Designing a minibinder for a Spirochaetia glyoxalase

This site on a glyoxalase from Spirochaetia poses a problem of mixed chemistry. Leucine, methionine and tryptophan side chains lie beside charged groups and polar loops, so a binder must cover greasy surface while compensating any polar atoms it shields from water.

The target sequence: MTHSVWFEIPVLDLEQAKLFYEYVLQEELSLHELGPLRMAWFPMEEGKPGSTGTLVQAQTYEPSYSGTLVYLAVKDIDSALKRVEEKGGKILNNKTAIGEHGFVGHFEDCEGNRIGLHSTS

The starting 77-residue minibinder: GKVYVVSVEFELKVEGEDYTSTIEQAFKSEKLAKEFRKELLKIREEVKELGNMSERELMNIARKIPMLFNRYKALDQ

In silico complex, binder last:
Amino acid sequence: MTHSVWFEIPVLDLEQAKLFYEYVLQEELSLHELGPLRMAWFPMEEGKPGSTGTLVQAQTYEPSYSGTLVYLAVKDIDSALKRVEEKGGKILNNKTAIGEHGFVGHFEDCEGNRIGLHSTS
Amino acid sequence: GKVYVVSVEFELKVEGEDYTSTIEQAFKSEKLAKEFRKELLKIREEVKELGNMSERELMNIARKIPMLFNRYKALDQ
């Protein structure tokens, strides 16, 4: 059985993208630099399913609408999507029930990446 | 409370260019900070052994650091 263990979201302006995601998710990201890799690490809550990941600004990383779609867990999709709009992103799909698996939503971030949201309520 | 700061410097060659970078993290527990530092130093040795890397090769190693931090932070309550 396989599962996702890491995700990378490419950005061209790391400081702006960090502020965007921190506002949207109401979480702090940690800035770190390792050589040419400039990163903002997403926090990972103890005992929660899923993987952690990073925003990454580096030469071989290019934002894209048409890539693999990462879903980020939030408590309240409606509030997160509202904050996306307030911070210059674009709501692509409002909160939608997906049966027993909860709810999803979609947005385009400040860099043009397409991102999913998932919640259990 | 008192915190214990881990600070480890990395010397890197990526796409033929030299870099010096520092990874810093704070912990409540001195024991966990020391263990984290020990693991981070192993990653630094791995970087040294690889020498000149592509950006992708560097990310393959770099992603170990937040994963390591998350594991130790979960214990550092």
């Amino acid at each position: 059985m396989t599962h996702s263990v890491w995700f990378e979201i490419p950005v061209l302006d790391l400081e702006q993208a960090k502020l965007f995601y921190e506002y949207v998710l109401q979480e702090e990201l940690s800035l770190h630099e390792l050589g040419p890799l400039r990163m903002a690490w997403f926090p990972m809550e103890e005992g929660k399913p899923g993987s952690t990941g990073t925003l990454v600004q580096a030469q071989t990383y290019e934002p894209s609408y048409s890539g693999t779609l990462v879903y980020l867990a939030v408590k309240d999709i409606d509030s997160a999507l509202k904050r996306v709009e307030e911070k210059g992103g674009k709501i692509l799909n409002n909160k939608t029930a997906i049966g027993e698996h909860g709810f999803v939503g979609h947005f385009e971030d400040c860099e043009g990446n397409r991102i999913g949201l998932h919640s259990t309520s | 409370g008192k915190v214990y700061v881990v600070s480890v410097e990395f010397e890197l060659k990526v796409e033929g260019e030299d870099y010096t970078s520092t990874i810093e993290q704070a912990f409540k527990s001195e024991k966990l900070a020391k263990e984290f530092r020990k693991e981070l130093l192993k990653i630094r040795e791995e970087v040294k052994e690889l020498g000149n890397m592509s950006e992708r090769e560097l990310m393959n190693i770099a992603r170990k650091i937040p994963m390591l931090f998350n594991r130790y932070k979960a214990l550092d309550q």

Initially, the binder's first two strands meet target residues Leu34 to Pro36, while its second helix reaches across Trp6, Met39, Trp41 and the loop from Ala58 to Tyr61. All structures and outcomes here are computed, with a predicted interface score standing in for an experiment. Each round mutates the baseline, meaning the best binder so far, and is judged against it.

1. What do L58W, in the second helix, and Q77V, at the binder's tail, do together? Result: the pair is far inferior by the score. Leu58 rests against target Leu34, Pro36 and Leu37, whereas tryptophan gives up Leu37 and hydrogen-bonds to the Leu34 backbone. Val77 trades a hydrogen bond with target Glu46 for contact with Gly47. Binder Phe10 and Leu12 also lose target Leu34, but neither mutation can be blamed alone.

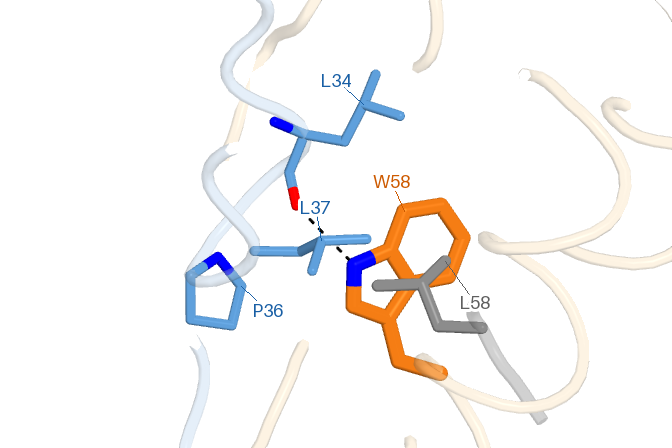
L58W beside target Leu34, Pro36 and Leu37, with the old side chain gray, the new one orange and target residues blue. Throughout, dashed lines are the polar contacts of just the one model drawn; the description keeps to bonds found in a majority of the models.

2. How does N70L fare, late in the second helix? Result: it is inferior by the score. Leucine keeps asparagine's contact with target Met44 and adds Trp6 and Thr52. Elsewhere, however, binder Gln25 and Glu55 lose hydrogen bonds to target His32 and the Thr60 backbone, respectively, which may outweigh the added packing.

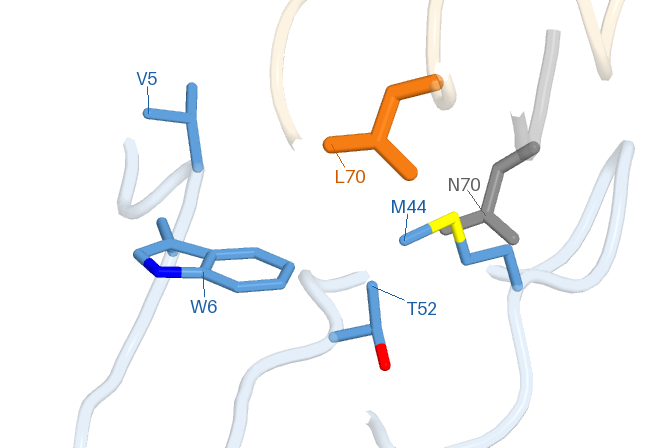
N70L with target Val5, Trp6, Met44 and Thr52.

3. What if E55R reverses a charge in the same helix? Result: by the score, this variant is inferior. Glu55 hydrogen-bonds to the backbone of target Gln59 and Thr60 and to the Thr60 side chain, while arginine reaches only Gln59. The loop probably suits a carboxylate, which can accept several hydrogen bonds, better than a long donor.

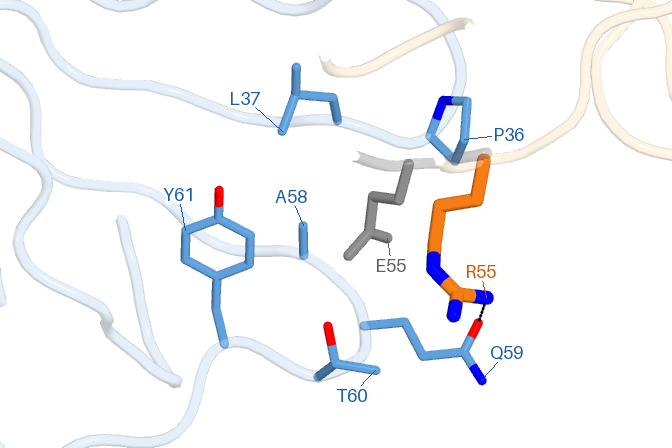
E55R beside target Leu37 and the loop from Ala58 to Tyr61.

4. What comes of P66V, within the second helix? Result: valine is superior by the score and enters the baseline. Like proline, it touches target Trp6 and Trp41. Binder Ala62 now meets target Met39, and binder Met67 meets target Thr52, though a few other contacts lapse. Valine restores the backbone NH that proline lacks, which may help the helix settle.

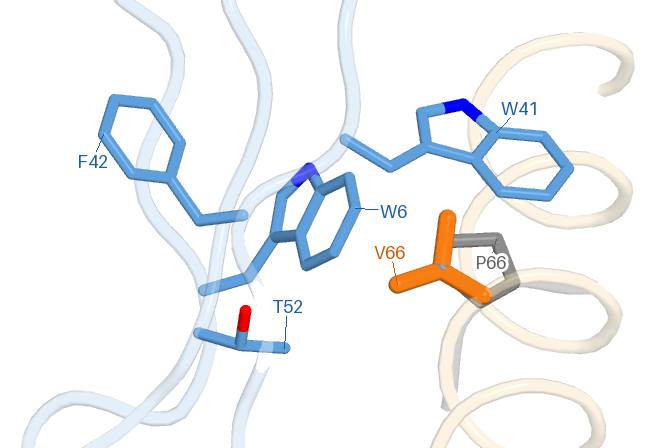
P66V with target Trp6, Trp41, Phe42 and Thr52.

5. How do F27L, in the second strand, and F69K, in the second helix, combine? Result: the design is superior by the score, and both mutations are carried forward. Position 27 has no lasting target contact either way, and position 69 exchanges packing against target Trp41 for a graze of His32. Binder Glu55 gains backbone hydrogen bonds to target Gln59 and Thr60, so the benefit may be indirect. The credit cannot be divided.

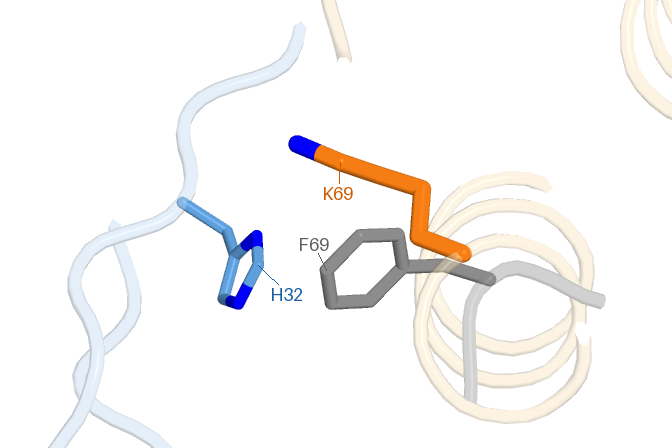
F69K near target His32, with the old binder laid onto the new pose.

6. Does V5I, in the first strand, make a difference? Result: the score is about level, and the baseline keeps valine. Neither side chain steadily touches the target, so the extra carbon appears to matter little.

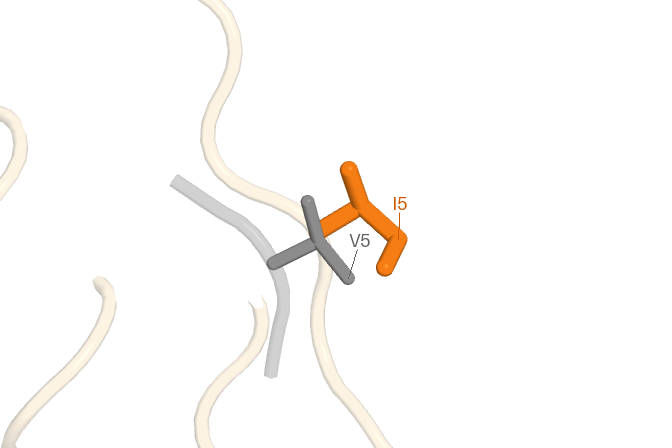
V5I, with no target residue close enough to draw.

7. What happens with the helix neighbors E55V and R56K? Result: they are far inferior by the score. The binder can no longer be placed with confidence. Valine cannot make glutamate's hydrogen bonds to the target loop, and lysine may not reproduce the salt bridge to target Glu8 and hydrogen bond to Tyr61 that arginine makes. This round cannot separate the two effects.

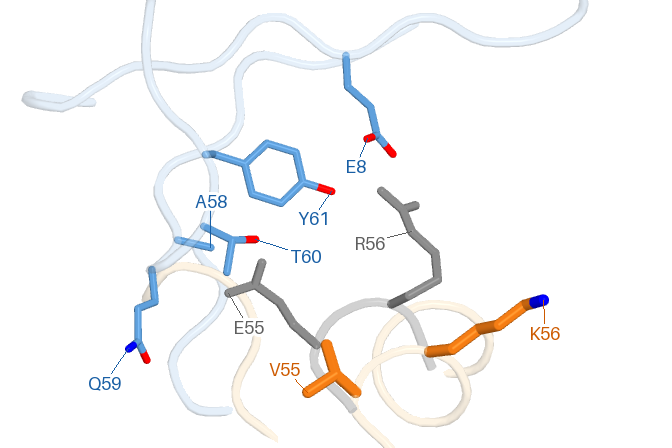
E55V and R56K laid onto the earlier pose, near target Glu8, Gln59, Thr60 and Tyr61.

8. What if Y19F removes a hydroxyl from the second strand? Result: phenylalanine proves far inferior by the score. Tyr19 lies against target Gly35 and Pro36, but the variant yields no reliable arrangement. The hydroxyl has no identified hydrogen bond to the target, so the contacts do not explain the loss.

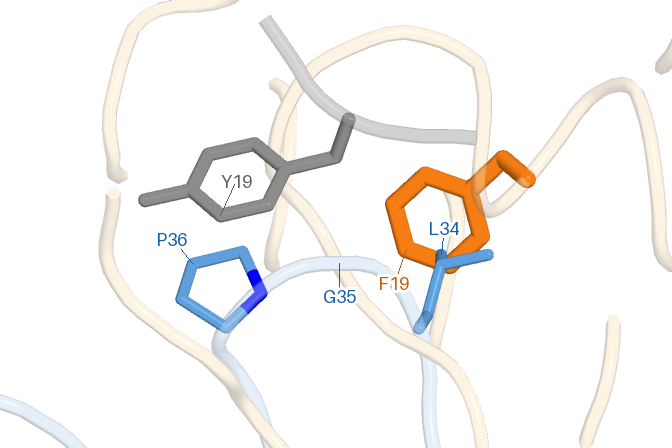
Y19F laid onto the earlier pose, beside target Leu34, Gly35 and Pro36.

9. How does the helix take to V66S? Result: the score rates it far inferior. In the current baseline, Val66 nestles against target His32 and Trp41; with serine, the binder's position becomes uncertain. A small polar group probably covers those rings poorly.

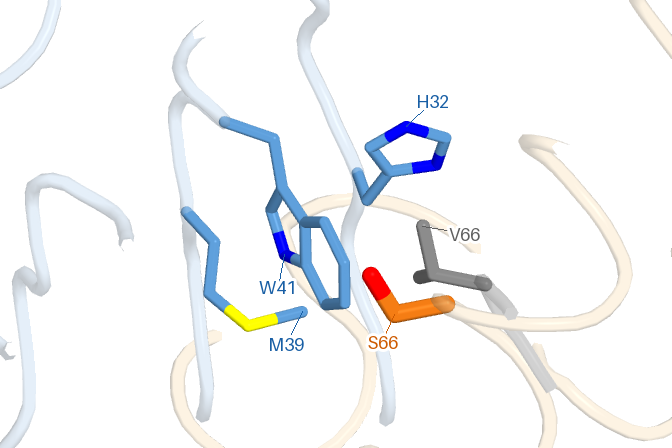
V66S laid onto the earlier pose, near target His32, Met39 and Trp41.

10. And V66A, which is small but nonpolar? Result: alanine, too, is far inferior by the score. No trustworthy placement emerges. Since alanine readily forms helices, this suggests that valine's bulk against target His32 and Trp41 matters, beyond simply replacing proline.

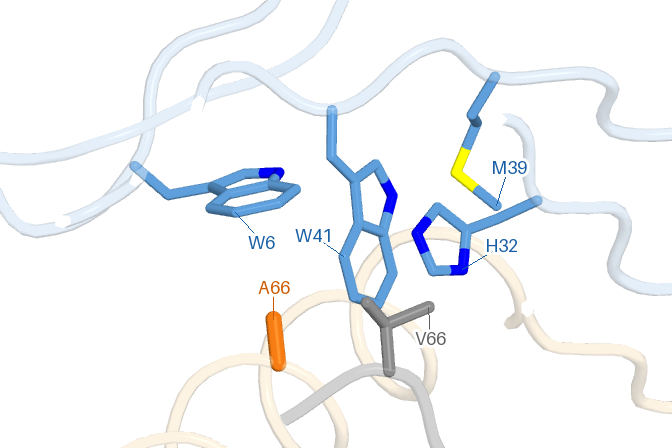
V66A with target Trp6, His32, Met39 and Trp41.

11. What follows from pairing Y19M in the strand with R56I in the helix? Result: the combination is far inferior by the score. The predicted complex is unreliable. Methionine removes the ring that covers target Gly35 and Pro36, and isoleucine cannot make arginine's polar bonds to target Glu8 and Tyr61. Either loss, or both, could be responsible.

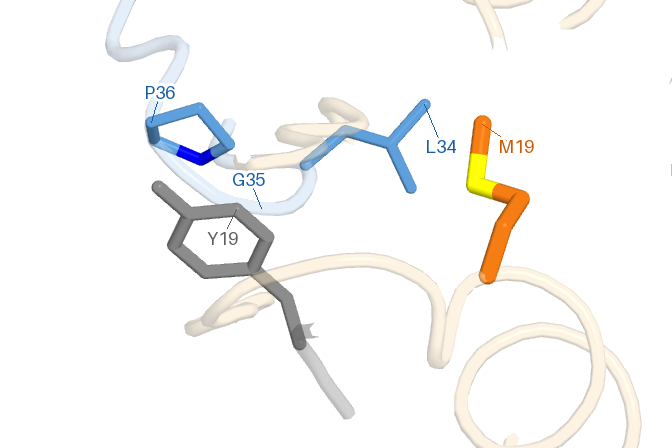
Y19M laid onto the earlier pose, beside target Leu34, Gly35 and Pro36.

12. What does E55V do by itself? Result: it is far inferior by the score. Again the binder finds no dependable seat, so this mutation is enough for a loss like that in round 7. The likely cost is glutamate's hydrogen bonding to target Gln59 and Thr60.

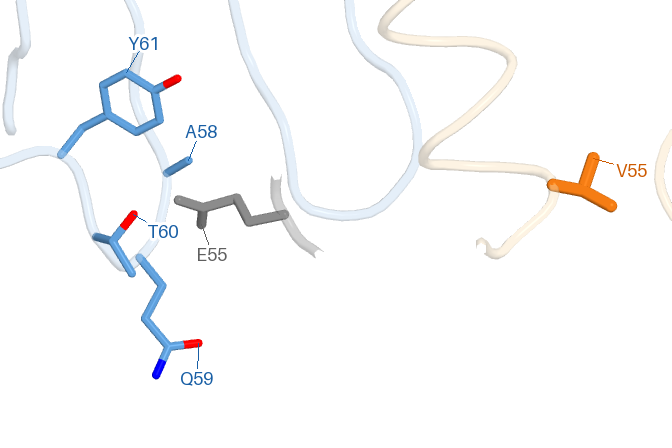
E55V laid onto the earlier pose, beside target Ala58 to Tyr61.

13. Next door, how does R56N compare? Result: asparagine is inferior by the score. Shorter and uncharged, it loses arginine's links to target Glu8 and Tyr61 and finds no steady partner. Binder Arg63 takes up a salt bridge with target Glu8, which may soften the loss.

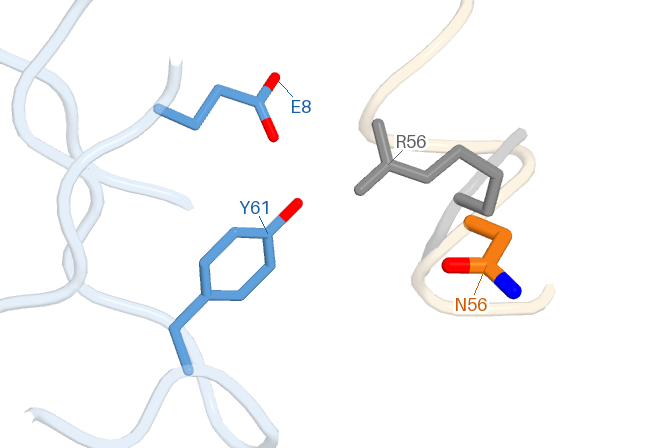
R56N with target Glu8 and Tyr61.

14. What about E55P, which puts a rigid ring in the helix? Result: by the score, proline is far inferior. The binder's orientation is left in doubt. Like valine, proline has no side-chain acceptor for target Gln59 and Thr60, and it may also distort the helix.

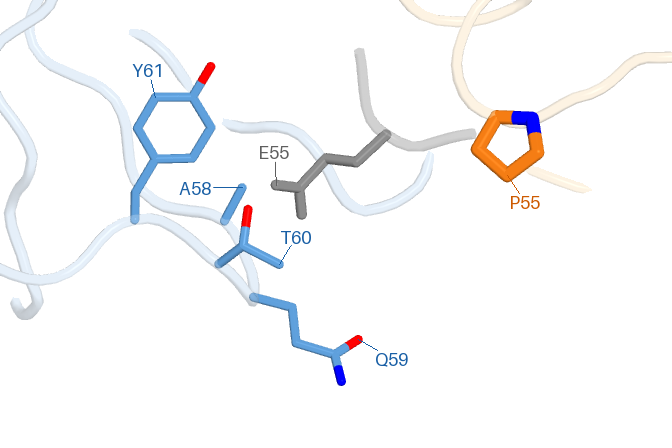
E55P laid onto the earlier pose, beside target Ala58 to Tyr61.

15. Farther along the helix, what does N70H bring? Result: histidine is superior by the score and joins the baseline. Asn70 by now only brushes target Trp41 and Met44, whereas histidine sits against Met44. A flat, polar ring may fit here better than leucine, although N70L is tested on an earlier baseline.

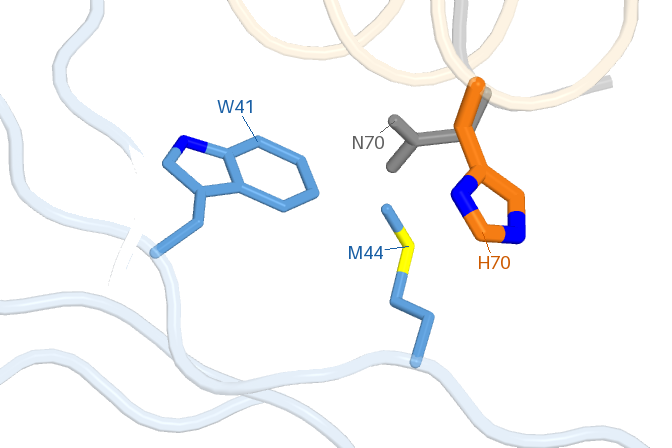
N70H with target Trp41 and Met44.

16. How does a polar side chain fare in the helix with L58Q? Result: glutamine is far inferior by the score. It still touches target Pro36 and Leu37, but replaces packing against Leu34 with a hydrogen bond to its backbone. That bond probably does not repay burying an amide among nonpolar groups.

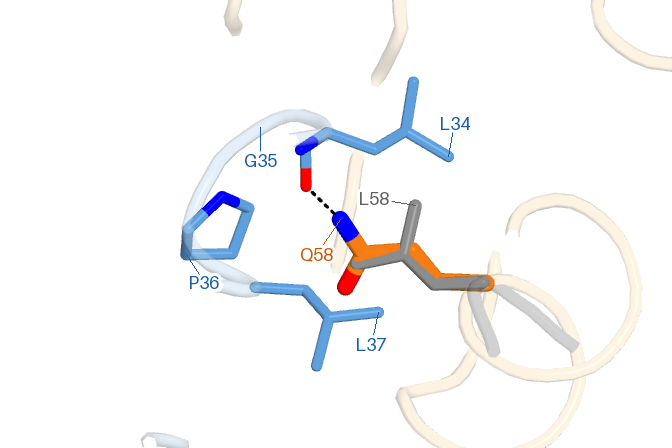
L58Q beside target Leu34 to Leu37.

17. What if T20V swaps a hydroxyl for a methyl in the second strand? Result: the variant comes out far inferior by the score. It cannot be positioned reliably, even though Thr20 has no persistent contact with the target. The contacts offer no explanation, though an effect on the binder's own fold is possible.

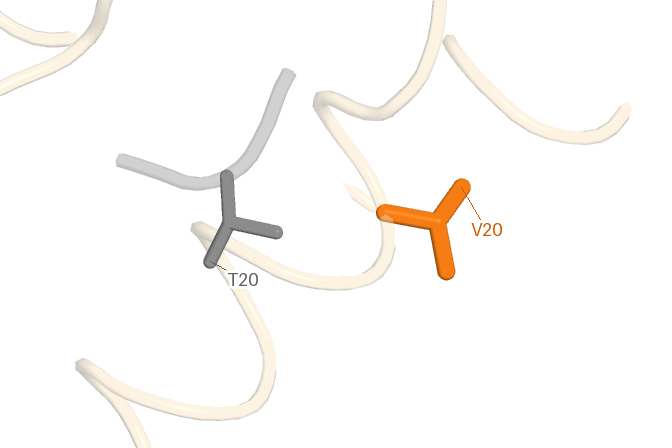
T20V laid onto the earlier pose, with no target residue close enough to draw.

18. What is the effect of shortening two helix side chains with E55N and L58G? Result: together they are far inferior by the score. Asparagine reduces glutamate's network to hydrogen bonding with target Gln59, and glycine only skims target Leu34 and Leu37, losing Pro36. Both plausibly contribute, in unknown shares.

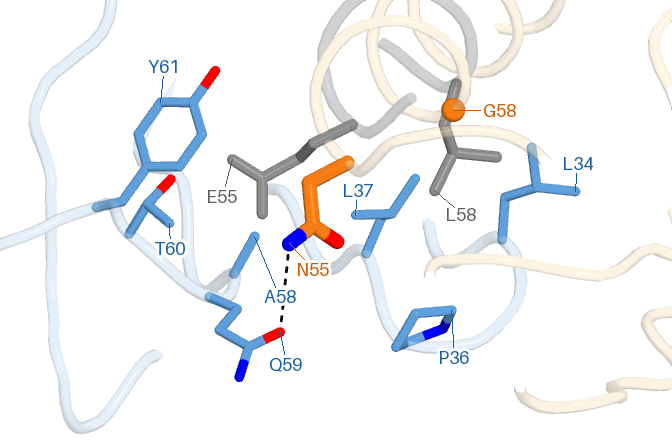
E55N and L58G with target Leu34, Pro36, Leu37 and Ala58 to Tyr61.

19. How does the aromatic L58Y compare? Result: the score marks it far inferior. Tyrosine retains leucine's partners, target Leu34, Pro36 and Leu37, and adds hydrogen bonds to the Leu34 and Leu37 backbone. But the binder shifts, and its Glu55 loses the hydrogen bonds to target Gln59 and Thr60. Making room for the ring seems to displace that anchor.

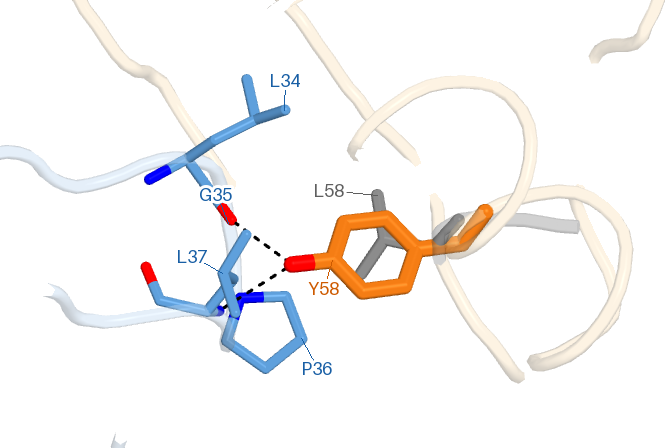
L58Y beside target Leu34 to Leu37, with the old binder laid onto the new pose.

The best design is the baseline from round 15, carrying F27L, P66V, F69K and N70H. It is far superior to the start by the score, and its interface is predicted with confidence.

Its sequence: GKVYVVSVEFELKVEGEDYTSTIEQALKSEKLAKEFRKELLKIREEVKELGNMSERELMNIARKIVMLKHRYKALDQ

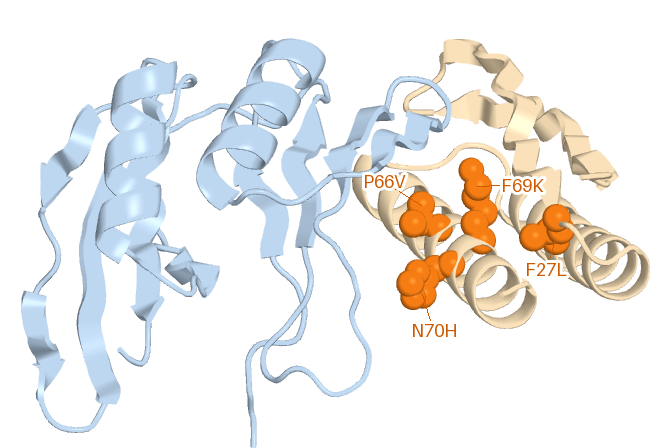
The final complex, with the target pale blue, the binder pale orange and the side chains changed by F27L, P66V, F69K and N70H as orange spheres.

For this target, the predictions favor closely fitted nonpolar packing beside a polar anchor. Binder Glu55 supplies the anchor, a carboxylate facing target Gln59 and Thr60. Binder Leu58 offers a medium aliphatic side chain to target Leu34, Pro36 and Leu37, and binder Tyr19 covers target Gly35 and Pro36. Farther along the helix, the preference is for a compact valine at 66 against target His32 and Trp41, and a histidine ring at 70 against target Met44. Arginine is favored over asparagine at binder position 56, although its salt bridge is not among the final design's main contacts.

The predictions disfavor removing the carboxylate at binder position 55, putting aromatic or polar side chains at 58, and using proline or very small residues at 66. They also argue for keeping binder Tyr19 and Thr20, where even conservative mutations are costly, and for weighing every new contact against those it displaces elsewhere.